# Mutating a nanobody against a PIN family toxin

The target was a putative toxin-antitoxin system toxin component of the PIN family, from the PVC group.

Target sequence: MRLVVDTNLIVSGLIWGGTPFQLLTRIECGQDILFVSRDMLLELQNVLNYPKIASVLARRHVSWDDLVRWAIEKSTLIVPKPLPNTVISEDPSDDKFLACAKACCADFLVSGDRHLLKLRVWERIPIVSASDYIKFKI

Starting nanobody, numbered sequentially along the chain: QVQLQESGGGLVQAGGSLRLSCAASGTTDNIYFRGWYRQAPGKERELVAGINIFGGLAYADSVKSRFTISRDNAKNTVYLQMNSLKPEDTAVYYCAAFGFSGDRSSYWGQGTQVTVSS

The predicted pose of the binder on its target:
Amino acid sequence: MRLVVDTNLIVSGLIWGGTPFQLLTRIECGQDILFVSRDMLLELQNVLNYPKIASVLARRHVSWDDLVRWAIEKSTLIVPKPLPNTVISEDPSDDKFLACAKACCADFLVSGDRHLLKLRVWERIPIVSASDYIKFKI
Amino acid sequence: QVQLQESGGGLVQAGGSLRLSCAASGTTDNIYFRGWYRQAPGKERELVAGINIFGGLAYADSVKSRFTISRDNAKNTVYLQMNSLKPEDTAVYYCAAFGFSGDRSSYWGQGTQVTVSS
Repeated sequence: MRLVVDTNLIVSGLIWGGTPFQLLTRIECGQDILFVSRDMLLELQNVLNYPKIASVLARRHVSWDDLVRWAIEKSTLIVPKPLPNTVISEDPSDDKFLACAKACCADFLVSGDRHLLKLRVWERIPIVSASDYIKFKI
Repeated sequence: QVQLQESGGGLVQAGGSLRLSCAASGTTDNIYFRGWYRQAPGKERELVAGINIFGGLAYADSVKSRFTISRDNAKNTVYLQMNSLKPEDTAVYYCAAFGFSGDRSSYWGQGTQVTVSS
């Protein structure tokens, strides 16, 4: 499947485990194709530098750069066109996932964000939780 | 470079237990993931259990509560304890290790057969 995954799910899968981790292993094995944009990679870098997350990385001698490089190597980079209007008024920064999903003709946008999930489908792209996506594929 | 060696597979009756071992040789400093996958004939390879360098765990829903992944850093070995085995657990089990980045980022064992008879 062609996937766009929100940044917090990627971080959760790389660090904390659970269903987001299971999703990332599908990408690692080539069972799903991850698409990212430059804005998504910049957000990933910013989130990995939050004090709580940075301290977890430091205890294992992992740099945020290692994880951003992982995302670059395991994904296909897309250059999306800006959306003409804000879609997620409650958090306009989430529009970057919609723009990427449209540009790559994603099969799914996988997110834990309430504002994205409440759309259910946007421009024919389903928006699903990680757990619902994994149940669909298994 | 990392090399993985599985052991502990075999034939067992339903309800029984097996413990798989995956010893790694070479440098694992770049490895963020260690785990077990399985593949039954005609099916995709699926995650069974995984552990990351931060201690994060993942289990397939079908094995949750029955299987336990653990690691022994001194022996550079990851274990899969498989309890209450079912015929549906019959598959080739592969040990896997994934690195962050570089020339080689994924390593796989040759696989060990687990067969659960009724």

Every structure and effect on binding described here was computed, and none was measured.

## Round 1: G56H, S106R

In the nanobody, CDR2's G56 grazed target I15, W16, G17 and F21, while CDR3's S106 brushed target E28. With G56H and S106R, the design ranked far lower, and the model could not place it reliably. Histidine may have been too large for the space at 56, though the arginine could also have contributed.

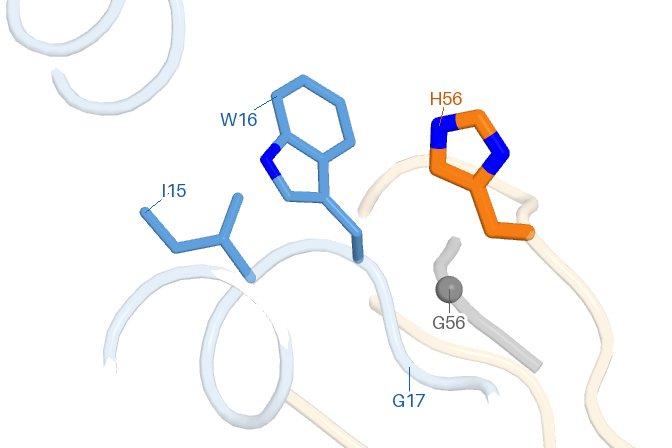
G56H beside target I15, W16 and G17, with the old residue gray, the new one orange and the target's residues blue. Each close-up shows one of several predicted models, with close polar atoms joined by dashes; the discussion ignores those that don't recur across predictions.

## Round 2: N30S, G99A, F100L

F100L changed a CDR3 ring that rested against target V62, D66 and L67. N30S altered a residue without lasting contacts, and G99A one that skimmed target W70. The ranking hardly moved, and the starting design remained the parent sequence. L100 lay against target L67 and W70, suggesting that another hydrophobic side chain could serve here.

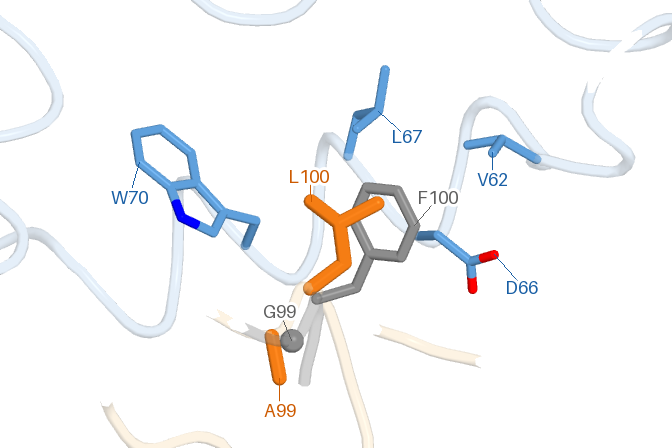
F100L and G99A with target V62, D66, L67 and W70.

## Round 3: G56P, F98R, F100N

G56P replaced the glycine beside target W16, while F98R and F100N removed rings lying against target E28 and the patch around L67, respectively. The calculation strongly disfavored the set and found no convincing binding mode. Proline may have distorted CDR2, and asparagine probably suited the nonpolar patch poorly.

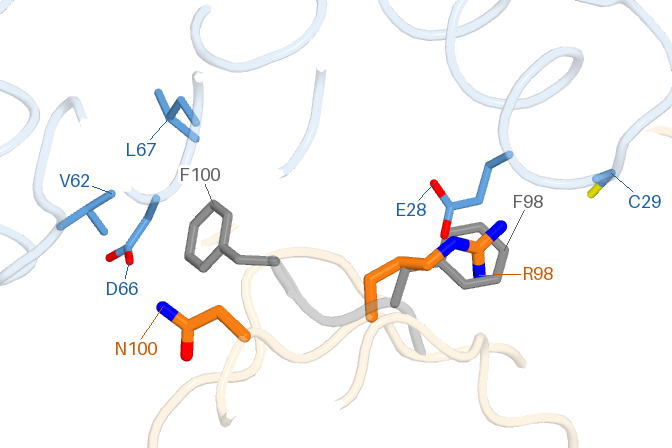
F100N and F98R, overlaid on the parent's pose, with target E28, C29, V62, D66 and L67.

## Round 4: F54E, A58I, S101E

The binder's F54 nestled among target L14, I15, V56, L57, R60 and V62. Its A58 met target F21, and S101 grazed target R69 and E73. F54E, A58I and S101E were together expected to hurt greatly, and no dependable complex emerged. Burying a carboxylate in a mostly hydrophobic pocket was a likely cost.

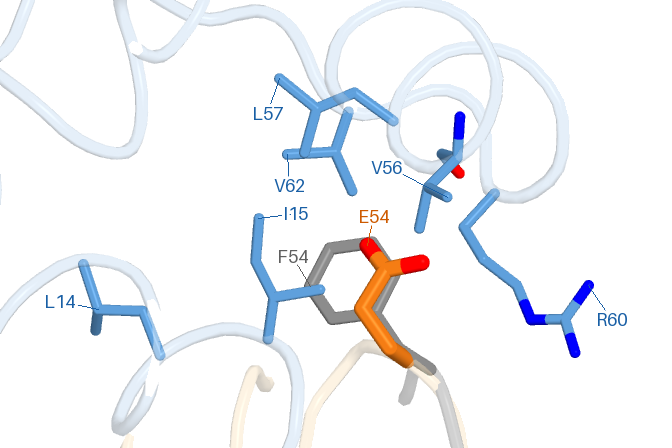
F54E, overlaid on the parent's pose, among target L14, I15, V56, L57, R60 and V62.

## Round 5: Y32R, N52M, L57Y

In CDR1, Y32 hydrogen-bonded to target E28 and W70 and leaned on the latter. In CDR2, N52 bonded to the backbone of target L14 and I15, and L57 shared a main-chain hydrogen bond with target G18. Y32R, N52M and L57Y made the nanobody less likely to bind, by the model.

The pose shifted, although Y57 kept the main-chain bond. R32 formed a salt bridge with target E28 but approached the positive K74, while M52 touched target F21 and W70 without asparagine's hydrogen bonds. These costs may have outweighed the salt bridge.

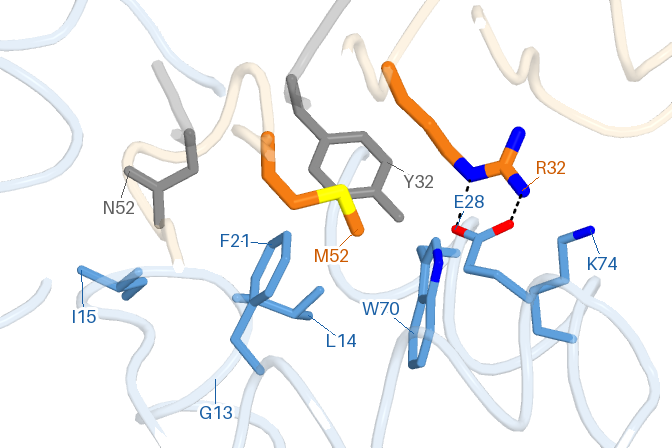
N52M and Y32R with target L14, I15, F21, E28, W70 and K74.

## Round 6: Y32E, F98Y

Y32E and F98Y changed binder residues that both contacted target E28. The pair was computed to be highly unfavorable, leaving the binding mode uncertain. Glutamate at 32 could have repelled E28 while giving up aromatic contact with target W70.

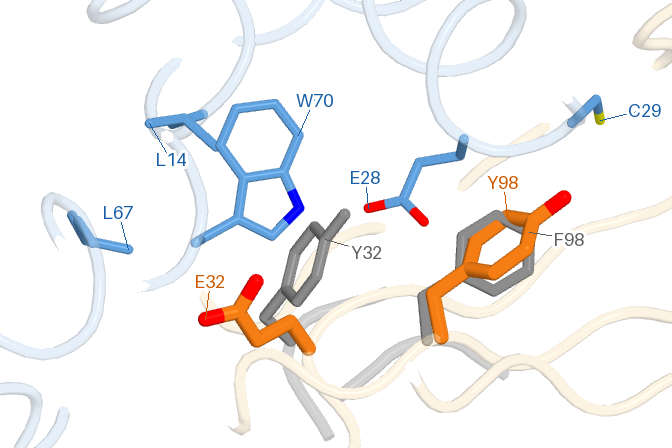
Y32E and F98Y with target L14, E28, C29, L67 and W70.

## Round 7: F33M, N52W, L57F

F33M replaced a CDR1 ring lying on target F21 and T25, while N52W and L57F changed residues bonded to the target's backbone. This variant ranked far below the parent sequence and had no trustworthy placement. Tryptophan probably could not fit where asparagine had reached the main chain.

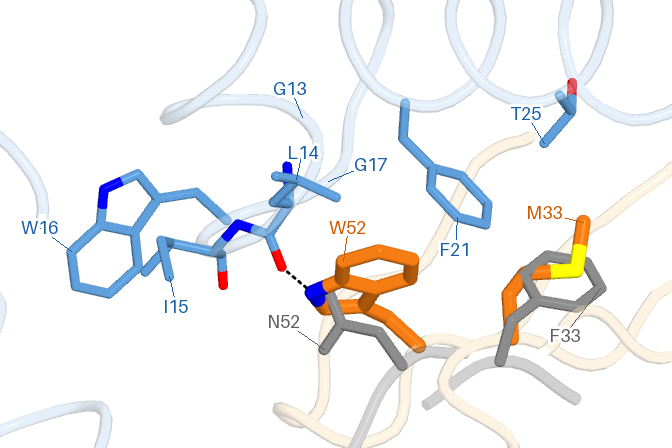
N52W and F33M with target G13 through G17, F21 and T25.

## Round 8: I53L, G56H

The binder's I53 hydrogen-bonded through its backbone to target R60, and G56 sat near target I15 through G17. Combining I53L with G56H was strongly disfavored by the calculation, which settled on no clear complex. The echo of round 1 pointed toward crowding at 56 without clearing I53L.

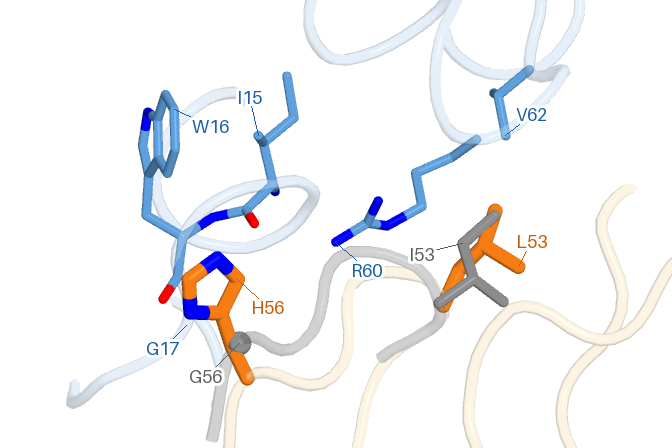
G56H and I53L with target I15, W16, G17, R60 and V62.

## Round 9: F54R, G56M, F98L

F54R changed the ring in the target's hydrophobic pocket, G56M the nearby glycine, and F98L the ring against target E28. By the model, binding became far less likely, and the contacts could not be assigned. Like glutamate earlier, arginine would have brought charge into a greasy site, this time also risking repulsion from target R60.

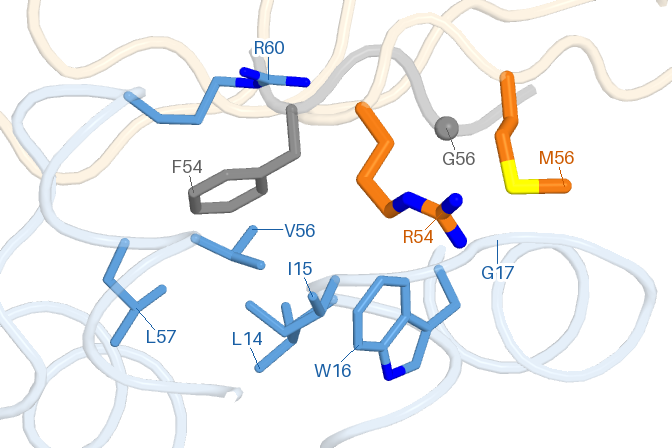
F54R and G56M with target L14 through G17, V56, L57 and R60.

## Round 10: A58L, F100Y, G102H

A58L, F100Y and G102H enlarged binder residues that respectively met target F21, covered the patch around L67 and grazed E73. The mutations were expected to hurt badly, and the model offered no reliable arrangement. Both larger residues tried at 58 had accompanied steep drops, so room beside target F21 may have been limited.

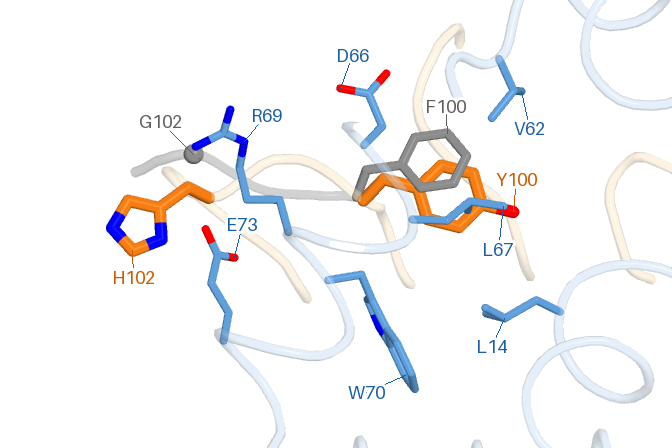
F100Y and G102H with target V62, D66, L67, W70 and E73.

## Round 11: Y32H, R104Q, S106T

Y32H changed the tyrosine bonded to target E28 and W70. In CDR3, R104Q altered a residue with no persistent contact, and S106T one that brushed E28. The design ranked higher and became the parent sequence.

H32 kept the bond to target E28 and still rested on W70, while binder Y59 gained a backbone hydrogen bond to target Q22. Q104 and T106 made little or no contact. A compact polar ring may have suited position 32, but the contacts did not clearly explain the gain.

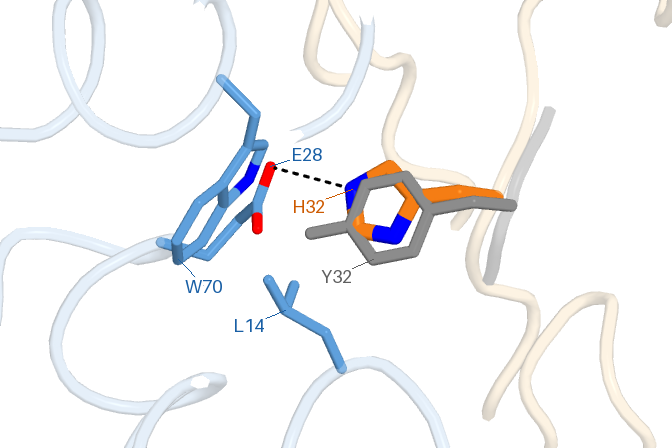
Y32H with target L14, E28 and W70.

## Round 12: G56T, F98Y, S105N

In the new parent sequence, G56 still skirted target I15 through G17, F98 lay against target E28 and C29, and S105 hydrogen-bonded to target K74. G56T, F98Y and S105N were computed to be very unfavorable, with no credible docking. Crowding at 56 was again plausible, although F98Y had also featured in round 6.

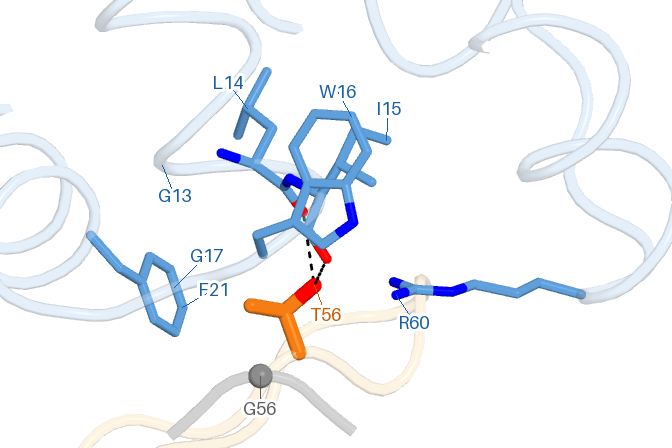
G56T with target G13 through G17, F21 and R60.

## Round 13: F33I, F100G, G102Q

F33I replaced the ring on target F21 and T25, F100G removed the one on V62, D66 and L67, and G102Q added a side chain near E73. The result ranked much lower. In a shifted pose, I33 retained its predecessor's partners, but G100 left its patch, and hydrogen bonds to target I15 and Q31 disappeared. Losing the hydrophobic support at 100 probably contributed.

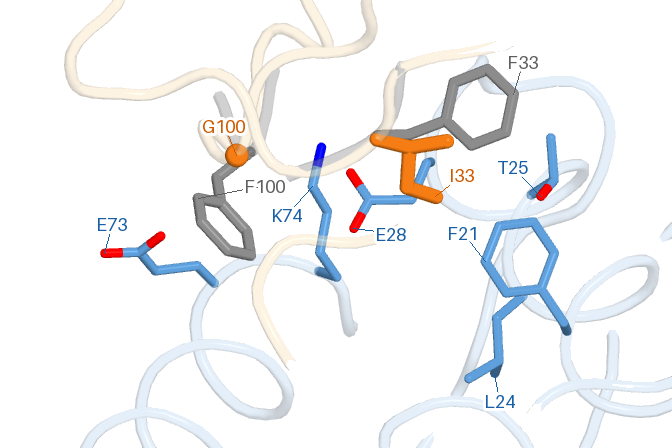
F100G and F33I, with the parent overlaid on the variant's pose, near target F21, T25, E28, E73 and K74.

## Round 14: N52D, Y59L

The binder's N52 bonded to the backbone of target L14 and I15, while Y59 used its own backbone to reach target Q22. The calculation heavily disfavored N52D with Y59L and gave no secure pose. Aspartate matches asparagine in size but lacks its amide donor, so I suspect that position 52 needed to donate hydrogen bonds to the target's carbonyls.

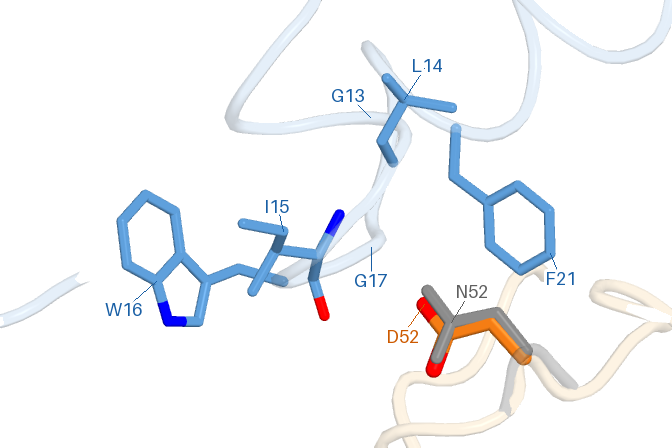
N52D, overlaid on the parent's pose, with target G13 through G17 and F21.

## Round 15: F98H, S105T

F98H changed the ring against target E28 and C29, and S105T the serine bonded to target K74. The pair was computed to be favorable and was carried forward into the parent sequence.

H98 stayed against E28, and T105 preserved the K74 bond. Meanwhile, binder H32 left target E28 and W70 to lie against L14 and bond to its backbone, and the Y59 bond to target Q22 was lost. Histidine may have been a better neighbor for acidic E28 while keeping a compact ring, but neither mutation was tested alone.

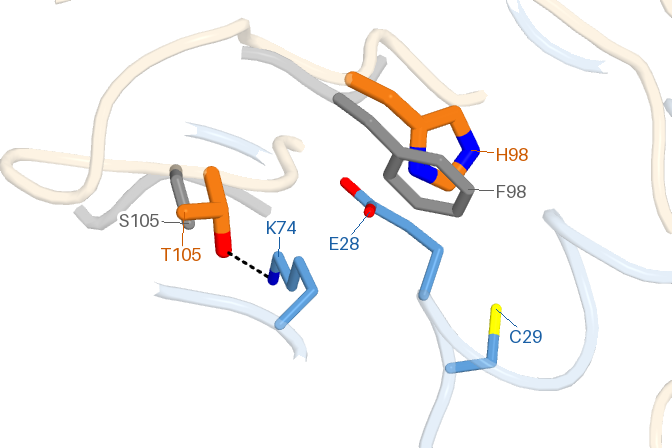
F98H and S105T with target E28, C29 and K74.

## Round 16: I53T, G55D, S101V

By now, binder I53 both leaned on target R60 and bonded to it through the backbone. G55 had no regular partner, and S101 grazed target E73. With I53T, G55D and S101V, the nanobody was much less likely to bind, by the model.

D55 gained a salt bridge to target R60, and V101 met target D66. However, T53 kept only the backbone bond, and binder T105 lost its bond to target K74. Poorer packing around R60 may have mattered more than the added charge pair.

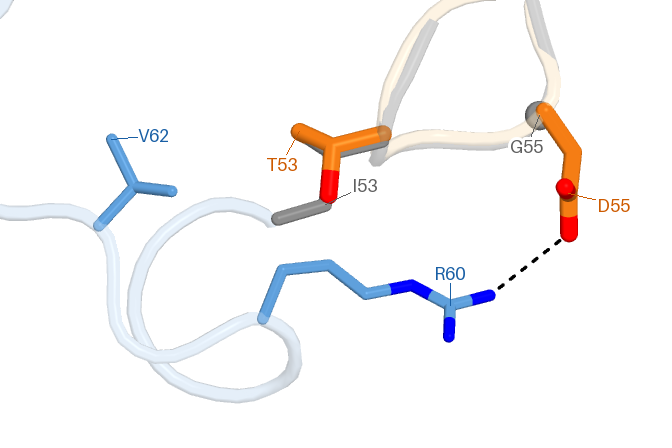
I53T and G55D with target R60 and V62.

## Round 17: G55D, S101V

G55D and S101V again changed the uncontacted glycine and the serine near target E73, this time with I53 intact. The design ranked about level with the parent sequence, which was retained. D55 again paired with target R60, and V101 touched target D66 and R69, for no net benefit. The comparison implicated I53T in the previous drop, at least alongside these mutations, perhaps because threonine offered less nonpolar surface.

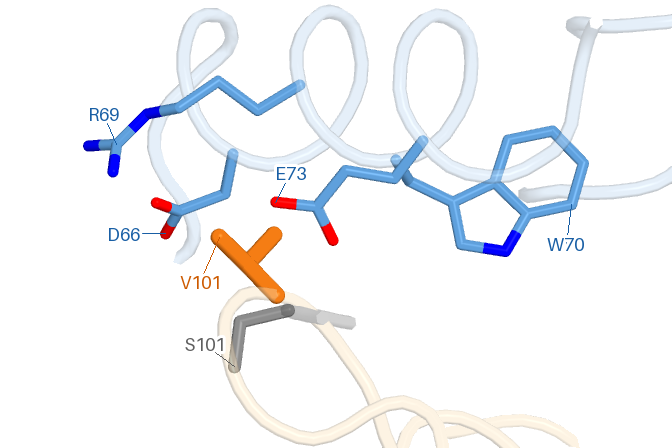
S101V with target D66, R69, W70 and E73.

## The final design and what the target wanted

The best design came from round 15. It carried Y32H, F98H, R104Q, S105T and S106T, ranked far above the start, and had a confidently predicted interface.

Final sequence: QVQLQESGGGLVQAGGSLRLSCAASGTTDNIHFRGWYRQAPGKERELVAGINIFGGLAYADSVKSRFTISRDNAKNTVYLQMNSLKPEDTAVYYCAAHGFSGDQTTYWGQGTQVTVSS

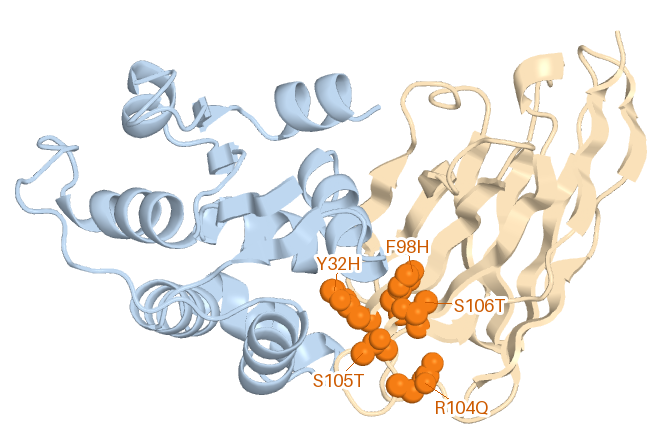
The final complex, with the target pale blue, the binder pale orange and side chains differing from the start as orange spheres.

The predictions favored preserving the binder's CDR2: a hydrophobic F54 in the pocket around target L14, I15 and V62, an N52 amide bonded to the target's backbone, isoleucine at 53 against target R60, and small residues at 56 and 58. Around that core, F33 covered target F21 and T25, and position 100 suited phenylalanine or leucine against target L67. The favored combinations placed histidines at 32 and 98 and kept a hydroxyl at 105 for target K74.

The calculation disfavored designs with charge at 32 or 54, any tested replacement of N52, I53 or G56, extra bulk at 58, or asparagine, tyrosine or glycine at 100. Because mutations came in groups, most of these preferences remained inferences. Designs that added salt bridges did not rank higher, and the predictions instead favored keeping close nonpolar packing and hydrogen bonds to the target's backbone.